Q: The target is an ImmA/IrrE family metallo-endopeptidase from Microbacteriaceae, possibly a single domain of it: MSIHGSRLDDDLLGMFSPTESRIYFDLRLTPIERRSVIAHELGHAYYGHECDNRANERQANIYAARLLIEPEAYARAEVLSSNAHDIADELGVLEILVSTYREHCLHRVGDTTYTDSRMGAGQWLHRFETAPAHA

The starting nanobody, numbered sequentially along its chain: QVQLVESGGGLVQPRGSLRLSCAASGFILNIMYMSWYRQAPGKEREMVSTIYYSGSSTNYSDSVKGRFTISRDNAKNTVYLHMNSLKPEDTAVYYCNADTFRTRPWGQGTQVTVSS

A: All structures and outcomes here are computed, and none has been measured.

Q: What do the nanobody mutations Phe27→Gln and Tyr33→Val in CDR1, with Arg104→Trp in CDR3, do?

A: The calculation disfavors them. Neither version docks convincingly, so contacts cannot say why, and the starting design remains the parent.

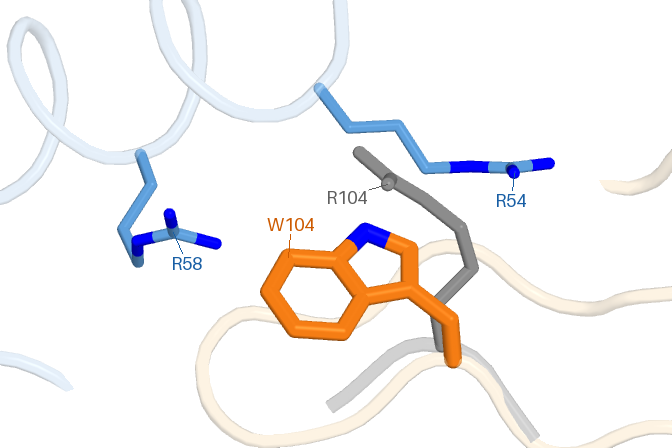
Arg104→Trp near target Arg54 and Arg58, with the old binder laid onto the new pose, the old side chain gray, the new orange and target residues blue. These views use one predicted model apiece and draw its polar contacts as dashes; the text counts only contacts that most of the models share.

Q: And Thr103→Asn in CDR3?

A: The prediction is about level. One small polar side chain replaces another, the placement stays uncertain, and the parent stands.

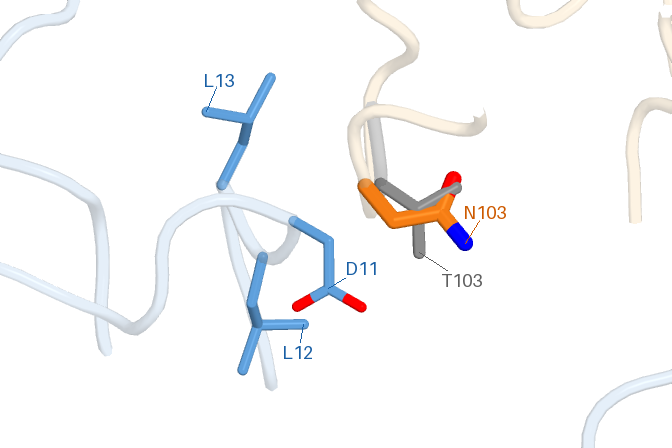
Thr103→Asn beside target Asp11, Leu12 and Leu13.

Q: How about Phe27→Ala with Asp99→Ile and Arg104→Glu in CDR3?

A: They come out roughly even with the parent, which stays. Even with a charge removed and another reversed, no dependable binding mode emerges.

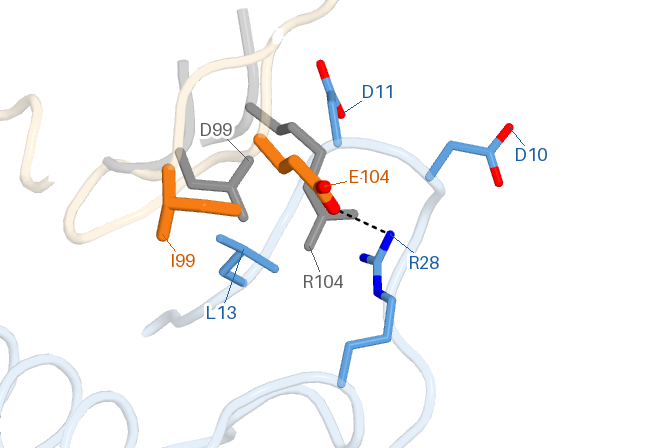
Arg104→Glu and Asp99→Ile with target Asp10, Asp11, Leu13 and Arg28.

Q: What does Phe101→Gly do in CDR3?

A: It gives a poorer predicted binder and is dropped. Glycine removes a hydrophobic side chain and loosens the backbone. Either could matter, but both complexes are too uncertain to tell.

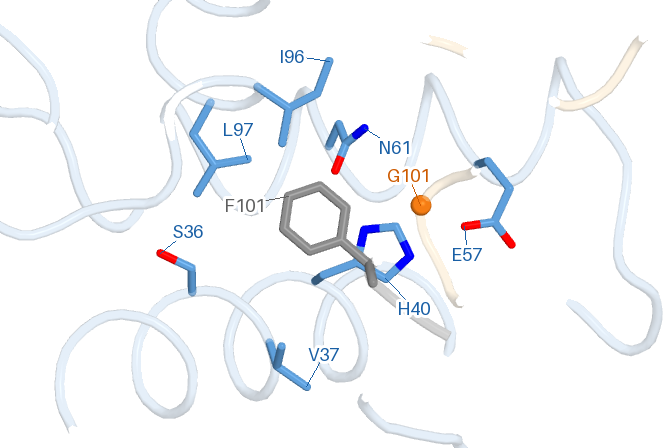
Phe101→Gly among target Ser36, Val37, His40, Ile96 and Leu97.

Q: What about Gly26→Asn in CDR1 with Ser54→Phe in CDR2?

A: The pair comes out behind in the prediction. Both add bulk, though no reliable interface links that to the loss. The parent is unchanged.

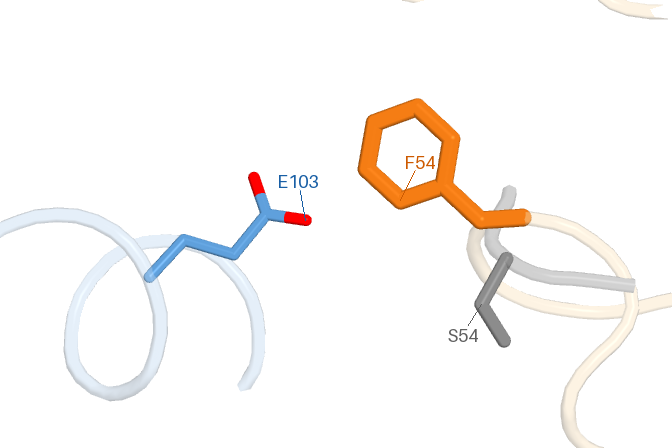
Ser54→Phe near target Glu103, with the old binder laid onto the new pose.

Q: And Phe101→Tyr with Arg102→Lys, both in CDR3?

A: They are disfavored by the calculation and discarded. The ring and positive charge survive, but the docking remains too doubtful to explain the setback.

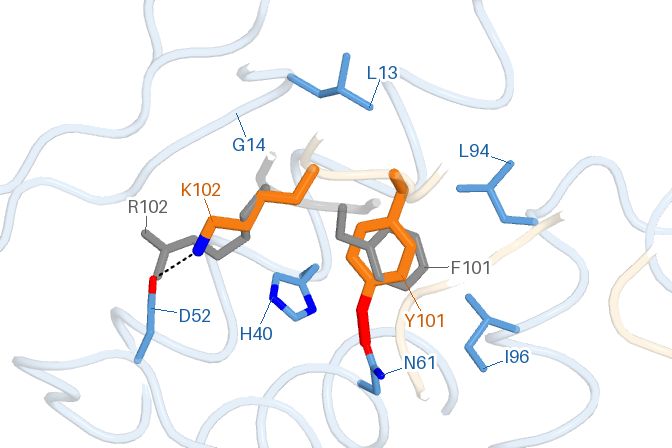
Phe101→Tyr and Arg102→Lys with target Gly14, His40, Asp52 and Ile96.

Q: Suppose Phe101→Tyr comes with Phe27→Glu?

A: This is a poorer predicted binder too, and still has no settled position. Tyrosine's hydroxyl might be unwelcome, but it is never tested alone. The parent stays.

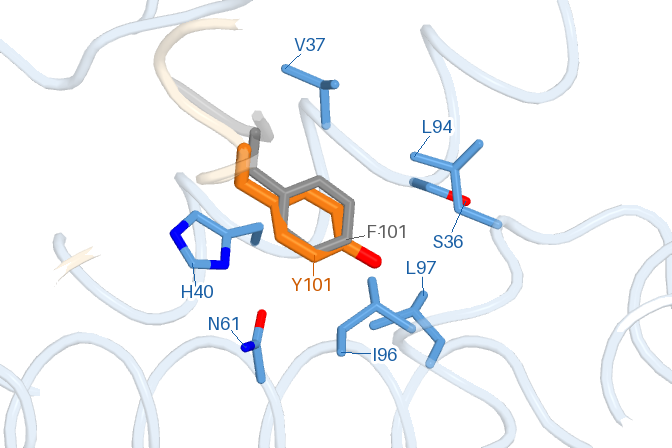
Phe101→Tyr among target Ser36, His40, Asn61, Ile96 and Leu97.

Q: How do Ser54→Asn, Phe101→Asn and Thr103→His fare?

A: They fall behind in the prediction and are left out. CDR3 trades a hydrophobic ring for a polar amide, with no trustworthy contacts to show whether that matters.

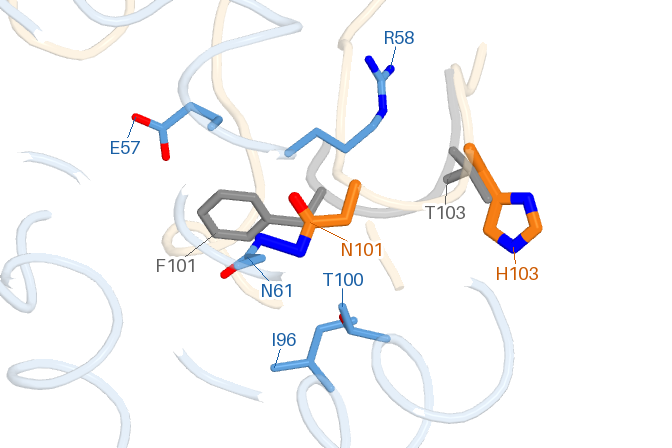
Phe101→Asn and Thr103→His near target Glu57, Arg58, Asn61 and Ile96, with the old binder laid onto the new pose.

Q: What of Phe27→Tyr, Phe101→Leu and Arg102→Lys?

A: The calculation disfavors the set, so the parent holds. Each mutation is fairly conservative, and the unresolved docking singles none of them out.

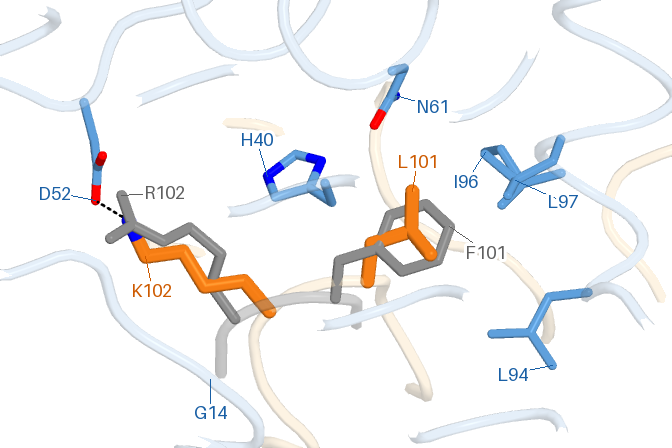
Arg102→Lys and Phe101→Leu with target Gly14, His40, Asp52 and Ile96.

Q: And Phe27→Trp with Tyr33→Asn?

A: The prediction hardly moves. Enlarging one CDR1 ring and removing another leaves the placement unclear, and neither mutation is kept.

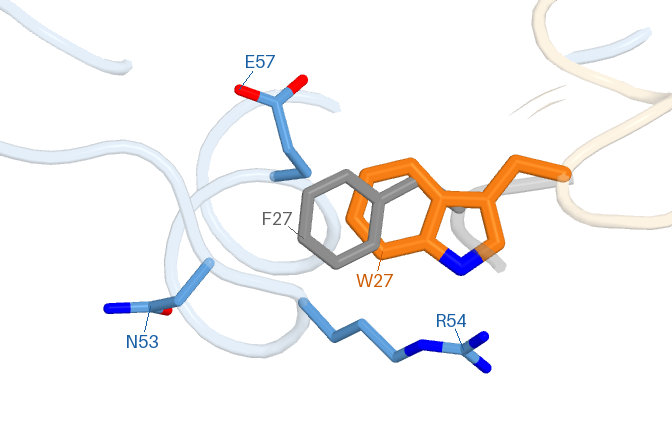
Phe27→Trp near target Asn53, Arg54 and Glu57.

Q: What happens with Asn30→Leu in CDR1 and Arg102→Gln?

A: The result is a poorer predicted binder, and the starting design is still the parent. CDR1 gains a hydrophobic group and CDR3 loses a charge, but there is no credible complex in which to weigh them.

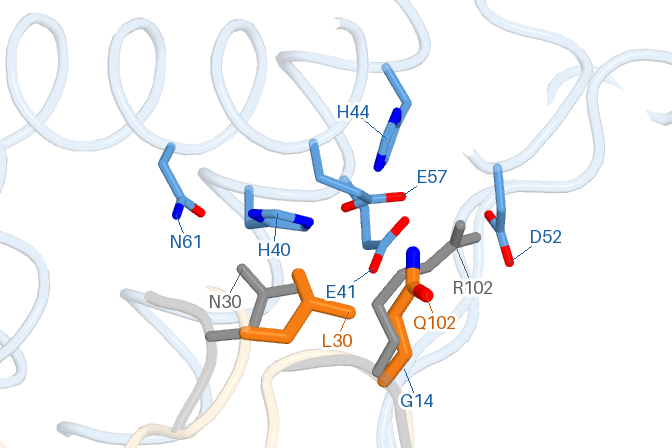
Arg102→Gln and Asn30→Leu with target Glu41, Asp52, Glu57 and Asn61.

Q: How about Leu29→Phe in CDR1 with Asp99→Leu?

A: They come out ahead in the prediction and make the new parent. The nanobody now has a defined placement, with Phe29 against target Asp52 and Asn53, and Leu99 against target Ile96.

Leucine plausibly suits that hydrophobic neighbor better than a charged aspartate does. Still, the similar Asp99→Ile brought no gain in other company, so the credit belongs to the pair.

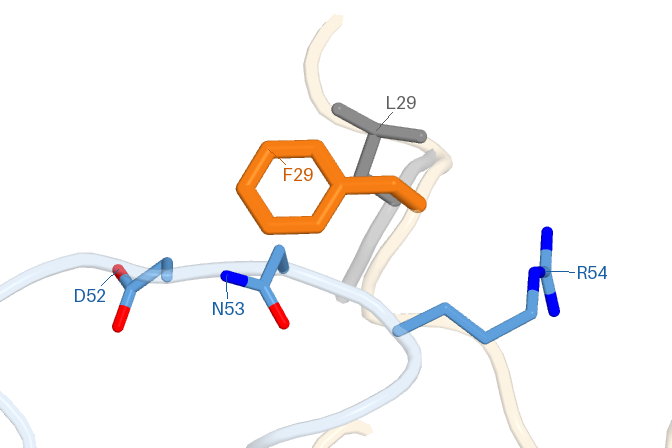
Leu29→Phe near target Asp52, Asn53 and Arg54, with the old binder laid onto the new pose.

Q: What do Arg102→Lys and Thr103→Lys do to this parent?

A: They make little difference to the prediction and are not adopted. Like the arginine, Lys102 has a backbone hydrogen bond to target Leu13 and a salt bridge to target Asp52. It also packs against Asp52 and pairs with target Glu41.

Lys103 rests on target Asp11 and Leu12 as threonine did, while the nanobody's Arg104 loses its packing against target Glu33. Gains and losses may cancel.

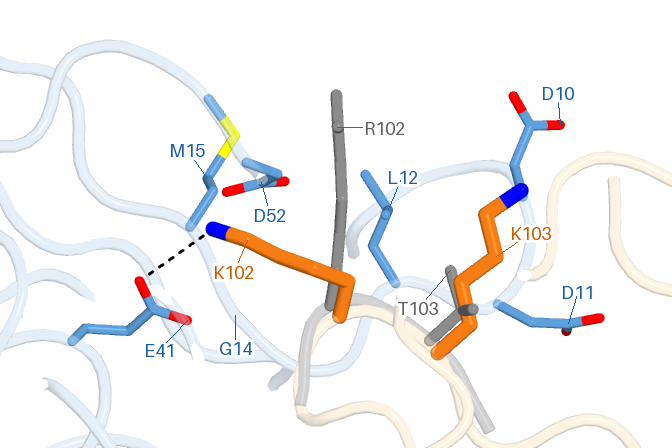
Arg102→Lys and Thr103→Lys with target Asp11, Leu12, Glu41 and Asp52.

Q: And Asn30→Ser alone?

A: It is favored by the calculation and carried forward. Asparagine lay against target Glu57, whereas serine only grazes target Arg54. Elsewhere, the nanobody's Tyr33 gains a hydrogen bond to target Ser99, and its Arg102 meets target Leu12. The smaller side chain may let the surrounding loops settle better.

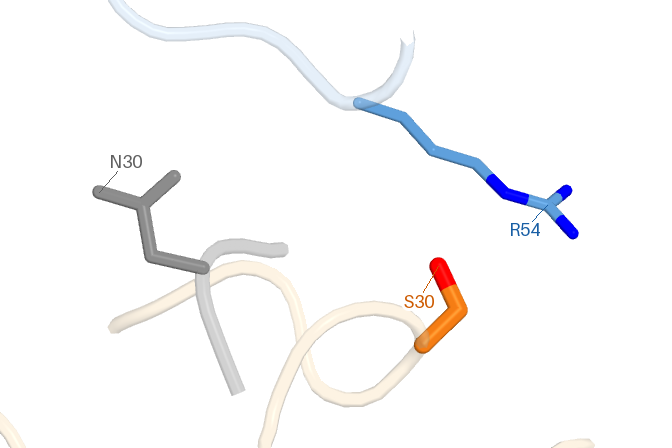
Asn30→Ser near target Arg54, with the old binder laid onto the new pose.

Q: What about Tyr52→His in CDR2?

A: It yields a better predicted binder, which becomes the parent. Tyrosine lay across target Ser99, Thr100, Glu103 and His104, hydrogen bonding to Thr100 and His104. Histidine keeps only the Ser99 packing and the Thr100 bond.

Meanwhile, the nanobody's Tyr53 reaches target Arg58 and its Ser57 hydrogen bonds to target Glu103, though its Asn59 leaves target Ala84. Perhaps a shorter ring that can still hydrogen bond gives CDR2 room to reseat.

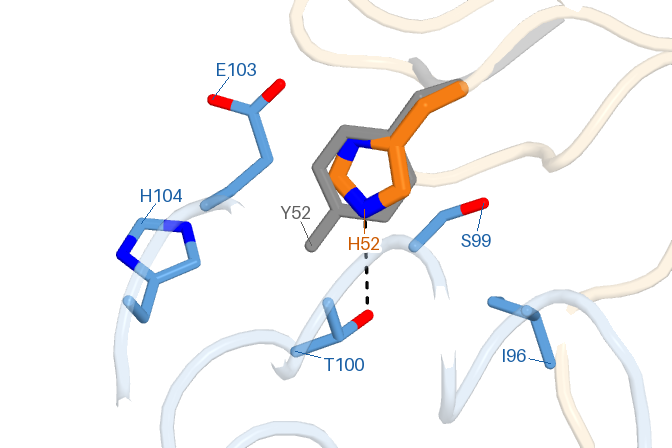
Tyr52→His with target Ser99, Thr100, Glu103 and His104.

Q: How do Ile28→Thr and Met32→Asn in CDR1 fare with Phe101→Leu?

A: They come out far ahead in the prediction, and all are kept. Met32 had no lasting contact, but Asn32 packs against target Leu94 and Ile96 and hydrogen bonds to the backbone of target Glu95 and Ile96. A short amide is well suited to exposed backbone.

Leu101 retains phenylalanine's contacts with target Ser36, His40, Ile96 and Leu97, giving up Val37 and Asn61. Thr28 lets go of target Asn53 and Arg54, which isoleucine touched.

The nanobody also shifts. Its Phe27 now lies against target Asn53, Arg54 and Glu57, its Ile31 leaves the latter two, and its Tyr33 loses a hydrogen bond to target Glu95. Asn32 is a tempting explanation, but no mutation is isolated. Phe101→Leu was also in a disfavored set earlier, so context probably matters.

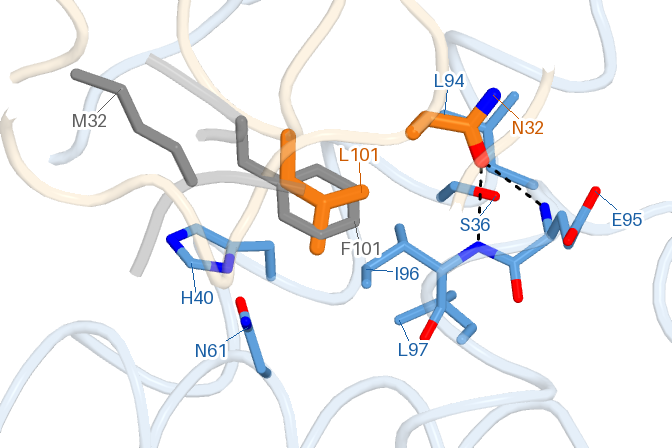
Phe101→Leu and Met32→Asn with target Ser36, His40, Leu94, Glu95, Ile96 and Leu97.

Q: And Met34→Val in CDR1 with Thr103→Ser?

A: The calculation favors the pair, and both stay. Position 34 makes no persistent target contact either way, and Ser103 brushes target Asp11, Leu12 and Leu13 as threonine did.

The effect therefore seems indirect. The nanobody's Leu101 picks up target Asn61 and its Arg102 hydrogen bonds to target His44, while its Leu99 loses target Leu13.

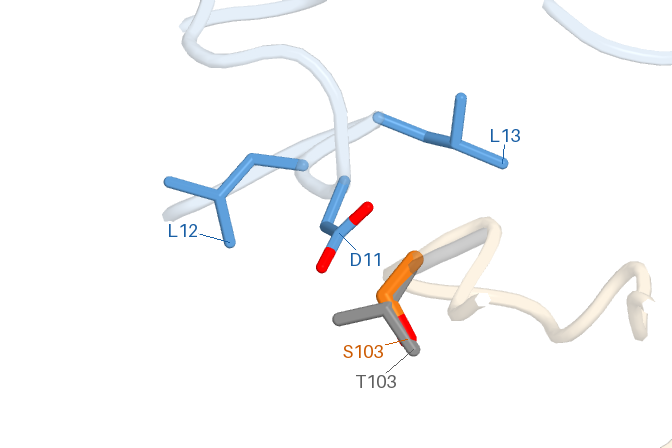
Thr103→Ser beside target Asp11, Leu12 and Leu13.

Q: Which design is best overall?

A: This last one, a far better predicted binder than the start, with a confidently modelled interface: QVQLVESGGGLVQPRGSLRLSCAASGFTFSINYVSWYRQAPGKEREMVSTIHYSGSSTNYSDSVKGRFTISRDNAKNTVYLHMNSLKPEDTAVYYCNALTLRSRPWGQGTQVTVSS

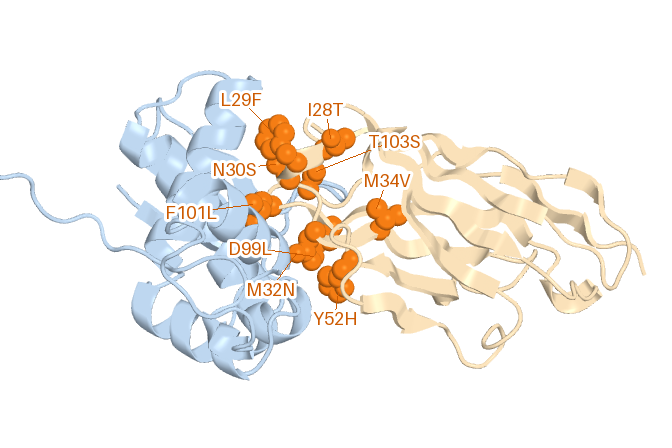
The final complex, with the target pale blue, the nanobody pale orange and side chains that differ from the start as orange spheres.

Q: What does this target want from a binder?

A: In CDR3, the predictions favor hydrophobic packing flanked by positive charge. Leu101 sits among target Ser36, His40, Asn61, Ile96 and Leu97, and Leu99 now meets target Glu33 and Leu94. Arg102 forms salt bridges with target Glu41, Asp52 and Glu57, and Arg104 with target Glu33. Their backbones hydrogen bond to the target's at Asp11, Leu13 and Gly14.

In CDR1, they favor aromatic Phe27 and Phe29 along the target's Asn53 to Arg58 stretch, beside small polar groups: Ser30 bonding to target Asn61, and Asn32 to the target backbone at Glu95 and Ile96. CDR2 suits compact polar side chains, with His52 ending up against target Glu95, and Ser54 and Ser56 hydrogen bonding to it.

The predictions argue against extra bulk at binder positions 30 and 52. More tentatively, since the evidence comes from uncertain complexes and mostly from combined mutations, they discourage glycine or polar groups at 101 and losing the positive charge at 102.